Client: My target is the core-binding domain of the tyrosine recombinase XerC from Mycobacterium bovis: MQAILDEFDEYLALQCGRSVHTRRAYLGDLRSLFAFLADRGSSLDALTLSVLRSWLAATAGAGAARTTLARRTSAVKAFTAWAV

The starting minibinder is: RRFASPSLEKLKRQLDVIYPAIGRMLEERLGPAIIAAITSEEAFDAAFEDFVANNPEEGLRGLDEALDEAEEANP

Predicted structure:
Amino acid sequence: MQAILDEFDEYLALQCGRSVHTRRAYLGDLRSLFAFLADRGSSLDALTLSVLRSWLAATAGAGAARTTLARRTSAVKAFTAWAV
Amino acid sequence: RRFASPSLEKLKRQLDVIYPAIGRMLEERLGPAIIAAITSEEAFDAAFEDFVANNPEEGLRGLDEALDEAEEANP
């Protein structure tokens, strides 16, 4: 999983021109999502919209700012656009 | 392709729907001139985050509606 994130970070920097701040935030978001999957005994093969919504609900339940929910959605959008 | 997973391909198609859905909300609330000035994906994402920061209840409702639309389009 770390190698995947390193490749994604390179994509964000070189092909998308994303700022260091955005890239750091997006990588943190994806690490959280991957940990969420692992805690459920799942992998990227089981990443669905339902799982994404469950993860966002857990993020909100932990007291994250509402802007964090928007950013996490954007991070996953960017990740799937790159991965597929 | 980095990962040839049916689940991830479906999710990607679903998430492609949320951009237009969120964009329609931003245009309705902020006006077409502001949307016309958004010329990149990063600028769009920043505008959405800023909208949520200033309008948290409406912004999150808009996100939920966009995700519902994405699910309906690719069930």

Consultant: Every structure and binding effect here is a computed prediction rather than a measurement.

Client: Can you tell me how predicted binding shifts, if at all, with the Q14N+E42A+P56V mutant?

Consultant: It shifts sharply downward, so the starting design remains the parent. The binder's N14 and V56 still meet target L49 and R66, but A42 nearly loses target R18. Removing an acid beside that arginine may contribute, though packing against target T67, T73 and K77 also thins elsewhere.

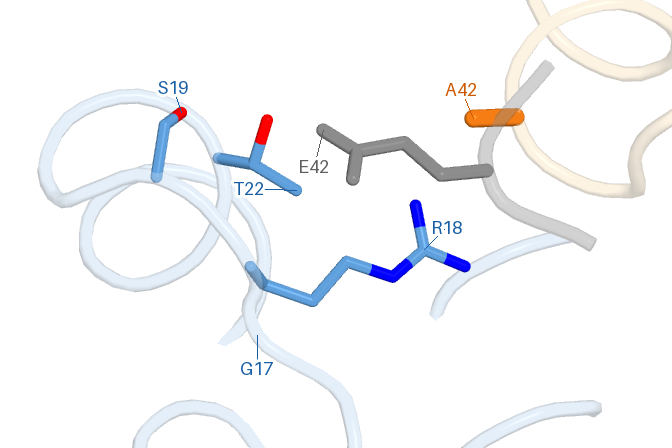
E42A near target R18, with the old side chain gray, the new one orange and target residues blue. Dashes in these pictures mark polar contacts in a single prediction; the text goes by what most predictions agree on, which may be fewer bonds.

Client: What does R1S+F3I do to predicted affinity?

Consultant: It raises it, and this mutant becomes the parent. In the binder's opening loop, S1 rests against target V84, whereas R1 only grazed A83. I3 gives up the phenylalanine's contact with target W82 but keeps I4, A83 and the backbone hydrogen bond to A83. Smaller side chains may seat the loop better, though neither edit is isolated.

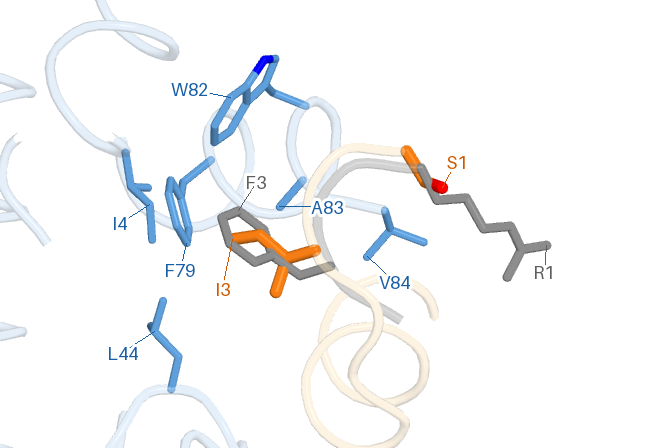
F3I and R1S beside target I4, W82, A83 and V84.

Client: Would L60A+D68Q+E71H hurt the binder's modelled grip?

Consultant: No, it should hold steady, and the parent stays. Along binder helix 4, A60 loses target L69, Q68 trades a salt bridge to target R53 for a hydrogen bond, and H71 loses its bridge to R53. Those charge pairs seem dispensable, and the binder's L63 may compensate by reaching L69.

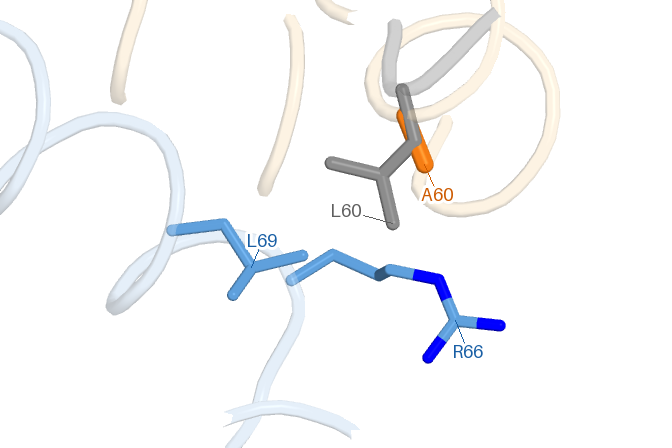
L60A beside target R66 and L69.

Client: Does E42D+D45Y+E49R represent a predicted improvement?

Consultant: No, a regression. In binder helix 3, D42 gains a salt bridge to target R18, and R49 moves from target R71 to T67. The binder's D45 had bridged to R18 and hydrogen-bonded to target Y26 and S74, while Y45 merely lies against R71 and S74. Losing that polar network is a plausible cost.

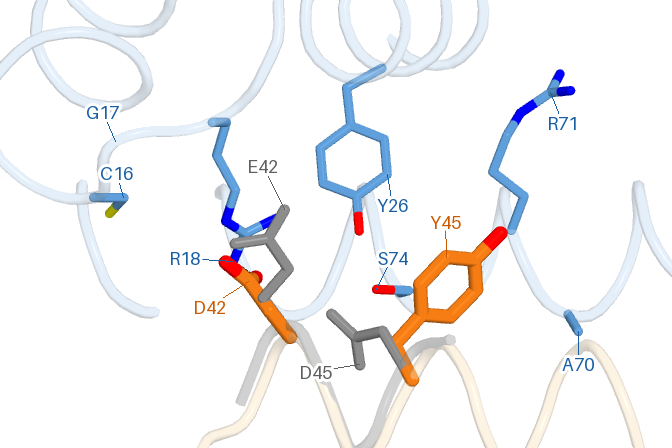
D45Y and E42D among target R18, Y26, R71 and S74.

Client: I'm deciding whether to order E41D+D64R. Is it expected to bind better or worse than the parent?

Consultant: Neither, it's about the same, so the parent stands. The binder's shorter D41 loses the salt bridge to target K77, and R64 gives up both a bridge and a hydrogen bond to target R53. Even an arginine beside an arginine is tolerated, perhaps because long side chains can turn toward solvent.

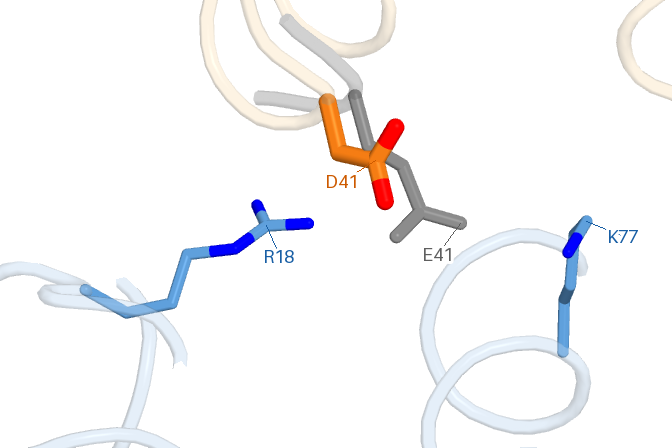
E41D near target R18 and K77.

Client: How does predicted binding shift with E9A+L15E+D64P?

Consultant: Steeply downward, and the model cannot place the binder reliably. In the parent, the binder's E9 touches target V84, L15 nestles against target L52, V76 and K77, and D64 pairs with target R53. A charge in that largely hydrophobic site, or a proline disturbing helix 4, could be responsible.

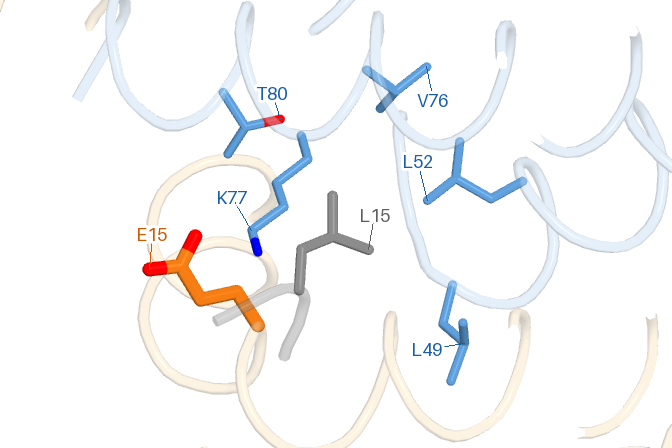
L15E near target L52, V76 and K77.

Client: What does L15M+E49Q+L60I do to computed affinity?

Consultant: It raises it, making this the new parent. The binder's M15 keeps only target K77, Q49 still lies against target R71, and I60 retains target R66 and L69. Elsewhere, binder S7 gains hydrogen bonds to the backbone of target L44 and D45, and binder Y19 gains one to target S74, although D64 loses its salt bridge. The benefit may come from subtle reseating, with no single edit identifiable as the cause.

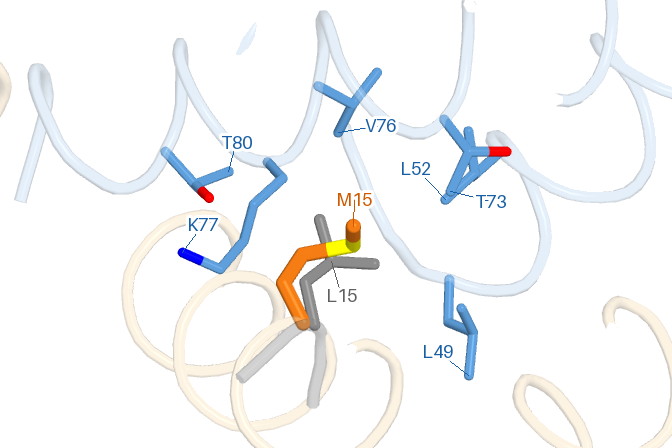
L15M among target L52, V76, K77 and T80.

Client: Would I3V+D45F hurt the predicted grip?

Consultant: Yes, it would weaken it. The binder's V3 preserves the isoleucine's contacts with target I4 and A83. F45 leans on target S74 and K77 but cannot reproduce the aspartate's bonds to R18, Y26 and S74, making it the likelier culprit.

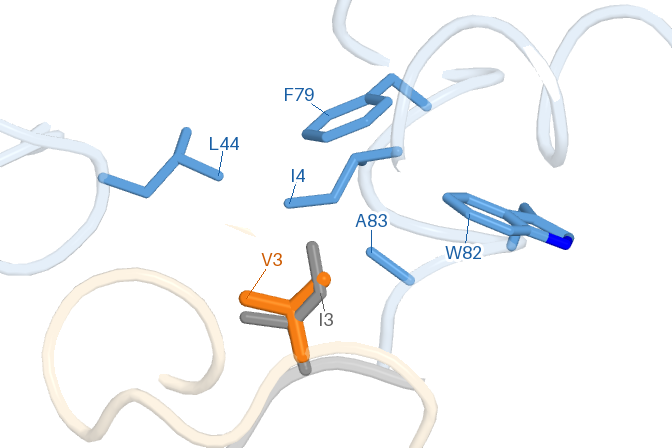
I3V beside target I4 and A83.

Client: Is E41D+I60L+E72R an improvement in modelled binding?

Consultant: No, it is neither better nor worse, and the parent stays. The binder's D41 forfeits salt bridges to target R18 and K77, L60 packs just as isoleucine does, and position 72 makes no lasting contact either way. Binder D64 regains its bridge to target R53, which may offset the loss.

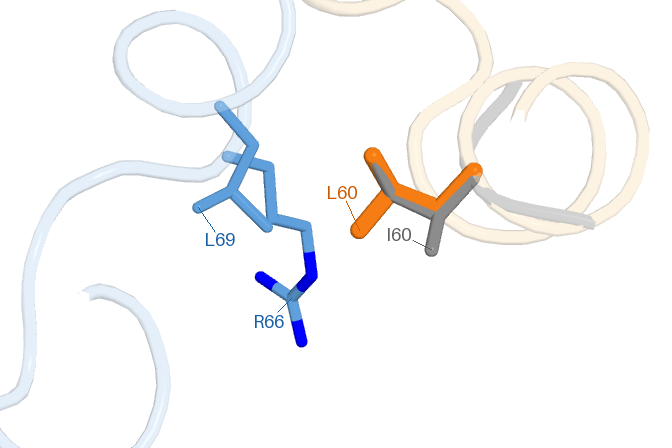
I60L beside target R66 and L69.

Client: If I order L8F+A53E, should I expect better or worse binding than the parent's?

Consultant: Worse; predicted binding drops. The binder's F8 leaves target L47 for F79, T80, A83 and V84, and E53 settles against target T67. However, binder S7 loses its hydrogen bonds to target L44 and D45, and binder E41 its bridge to target R18. The bulky ring may nudge helix 1 out of position despite touching more.

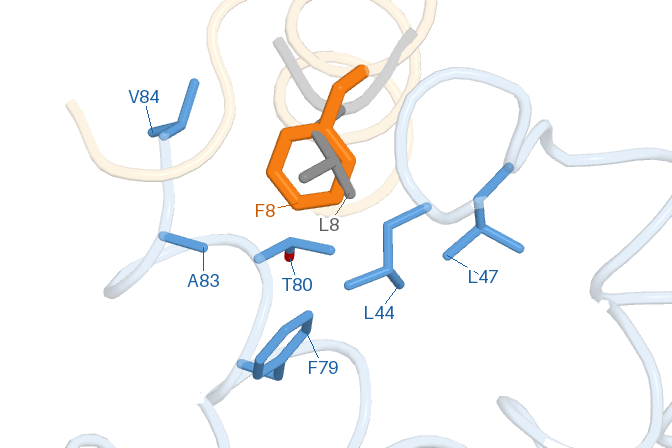
L8F among target L47, F79, T80, A83 and V84.

Client: Which way, if any, does E41G+Q49D+D64N shift predicted binding?

Consultant: Downward. The binder's G41 has no side chain to pair with target R18 or K77, D49 moves from target R71 to T67, and N64 loses the hydrogen bond to target R53. Since other mutants tolerate such losses at 41 and 64, I suspect position 49, or glycine loosening helix 3.

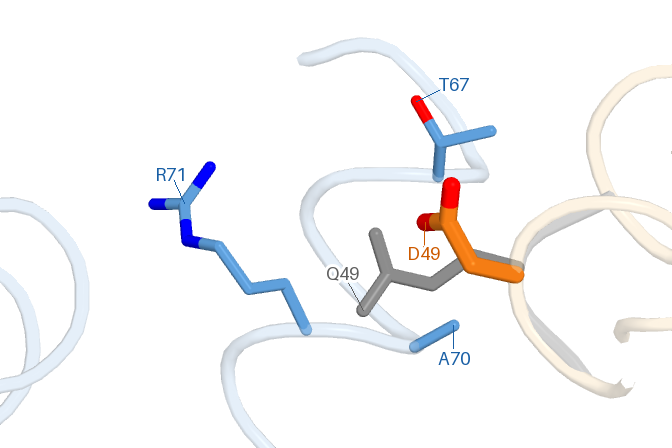
Q49D near target T67, A70 and R71.

Client: What does R2S+I3F+E41W do to expected affinity?

Consultant: It lowers it greatly. The binder's F3 reaches target W82 again, but S2 loses its hold there, and both positions lose their backbone hydrogen bonds to target A83. W41 replaces salt bridges with bulk against target R18, S74 and K77. A loosened opening loop and a crowded polar patch could both contribute.

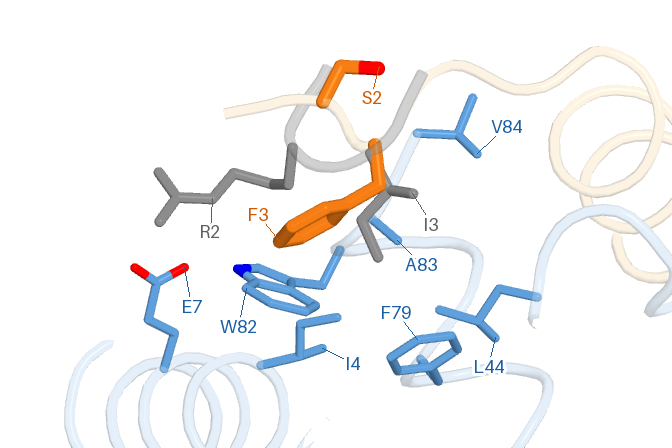
I3F and R2S beside target I4, W82 and A83.

Client: Would F48M+I60Q hurt the computed grip?

Consultant: Yes, binding should weaken. The binder's M48 still touches target A70, but polar Q60 loses target L69, and binder V52 slips off A70. An earlier mutant with alanine at 60 loses L69 without penalty, so that loss is an incomplete explanation. The ring at 48 may support neighbouring packing.

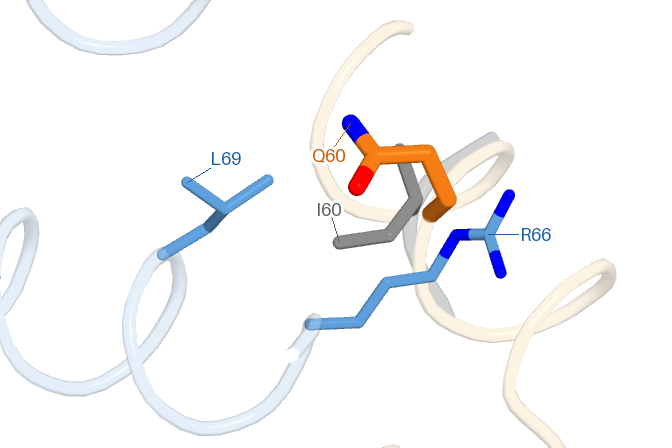
I60Q beside target R66 and L69.

Client: Does E41N+F48L+L67D improve on the parent in the predictions?

Consultant: No, it is a major regression, with no trustworthy bound arrangement. In the parent, the binder's E41 pairs with target R18 and K77, F48 covers target A70, and L67 lies along target R53. Shrinking F48 and putting a charge at 67 might undermine the binder's own packing, but there are no new contacts to judge by.

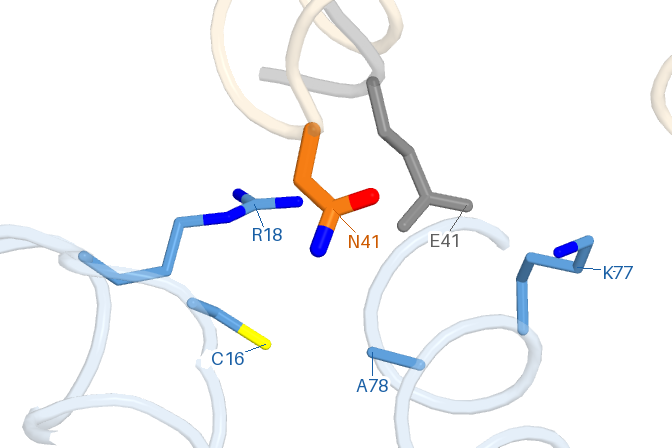
E41N laid onto the parent's pose, near target R18 and K77.

Client: I'm weighing an order for D45W+A70M. Is its predicted binding better or worse?

Consultant: Worse. The binder's M70 gains packing against target L49, and W45 lies against target T73, S74 and K77. But the aspartate's polar bonds vanish, along with binder Y19's hydrogen bond and E41's salt bridges. Every aromatic tried at 45 accompanies a decline, suggesting this site prefers a small acid.

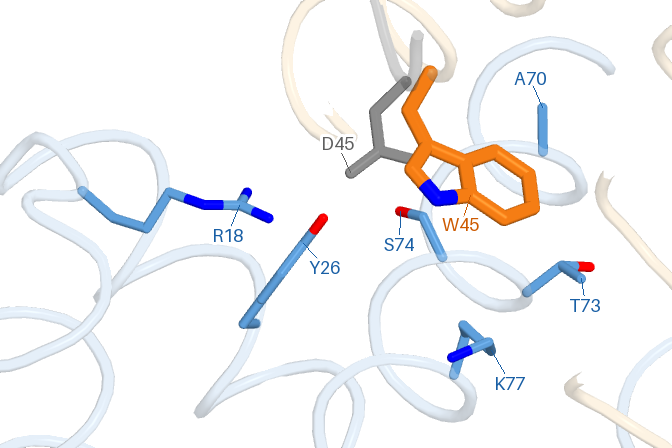
D45W among target R18, Y26, S74 and K77.

Client: How does modelled binding respond to L11Y+Q14S+A53I?

Consultant: It falls a long way. The binder's Y11 adds target T48 and V76 to the leucine's contacts with L47, L49 and T80. S14 still meets L49, and I53 only skims target T67. Meanwhile, binder S7 loses backbone partners at target L44 and L47, so tyrosine may be wedging helix 1 away. Shortening Q14 could also matter.

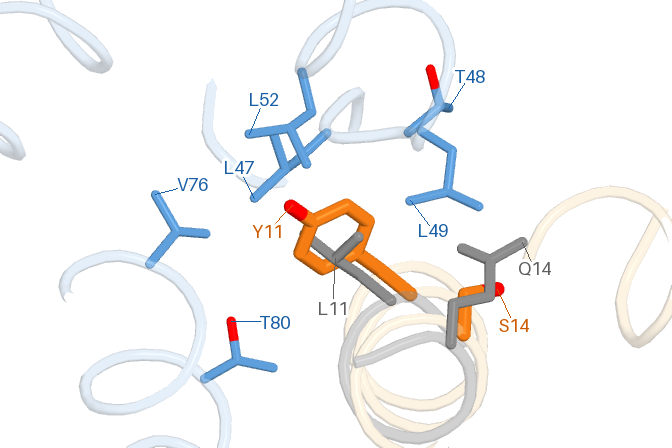
L11Y and Q14S near target L47, L49, V76 and T80.

Client: What does Y19E+E41D do to predicted affinity?

Consultant: It lowers it drastically, leaving no dependable pose. In the parent, the binder's Y19 hydrogen-bonds to target S74 and packs against K77, while E41 pairs with target R18 and K77. E41D appears in neutral mutants, so Y19E is the stronger suspect. A nearby lysine apparently does not make glutamate a substitute for that ring.

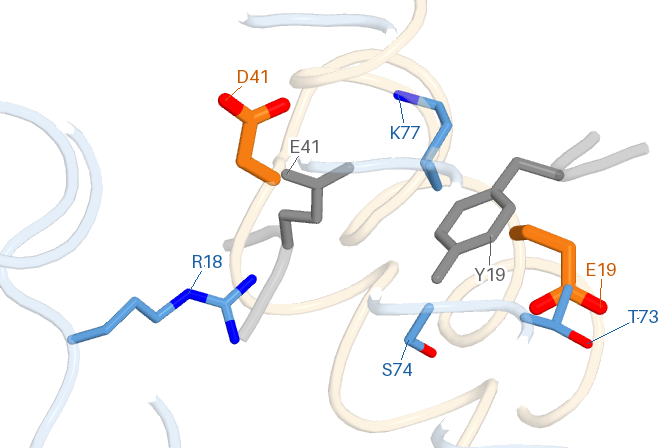
Y19E and E41D laid onto the parent's pose, near target R18, S74 and K77.

Client: Which design comes out best overall?

Consultant: The one carrying R1S+F3I+L15M+E49Q+L60I, which is predicted to bind far better than the start, with a confidently modelled interface: SRIASPSLEKLKRQMDVIYPAIGRMLEERLGPAIIAAITSEEAFDAAFQDFVANNPEEGIRGLDEALDEAEEANP

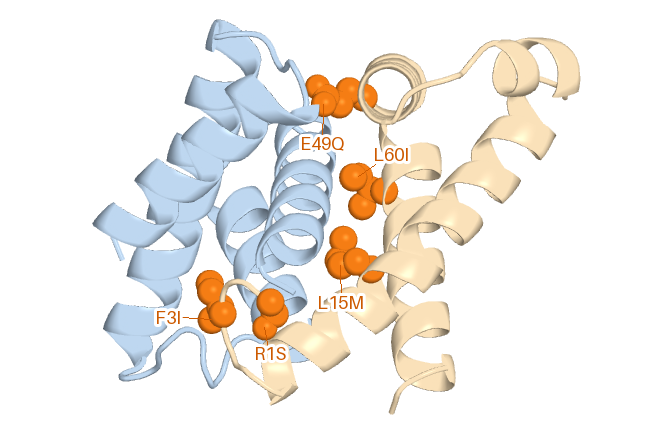
The final complex, with the target pale blue, the binder pale orange and side chains that differ from the start as orange spheres.

Client: So what does this target want from a binder?

Consultant: The predictions favor an opening loop, with S1, R2 and I3, whose backbone pairs with target A83. In binder helix 1, they favor S7 bonding to the target's backbone, leucines at 8 and 11 against target L47, a nonpolar residue such as methionine at 15, and Y19 against target S74 and K77. In helix 3, they favor D45 for target R18, Y26 and S74, and F48 over target A70. In helix 4, they favor isoleucine or leucine at 60 and L67 along target R53. The binder's salt bridges from 41, 64, 68 and 71 look more negotiable.

Because edits come in groups, these preferences are inferences. The predictions argue against aromatics at binder positions 8, 11 and 45, acids at 15, 19 and 67, and glycine at 41 or proline at 64. Extra contact seems of little value when it displaces the existing hydrogen bonds.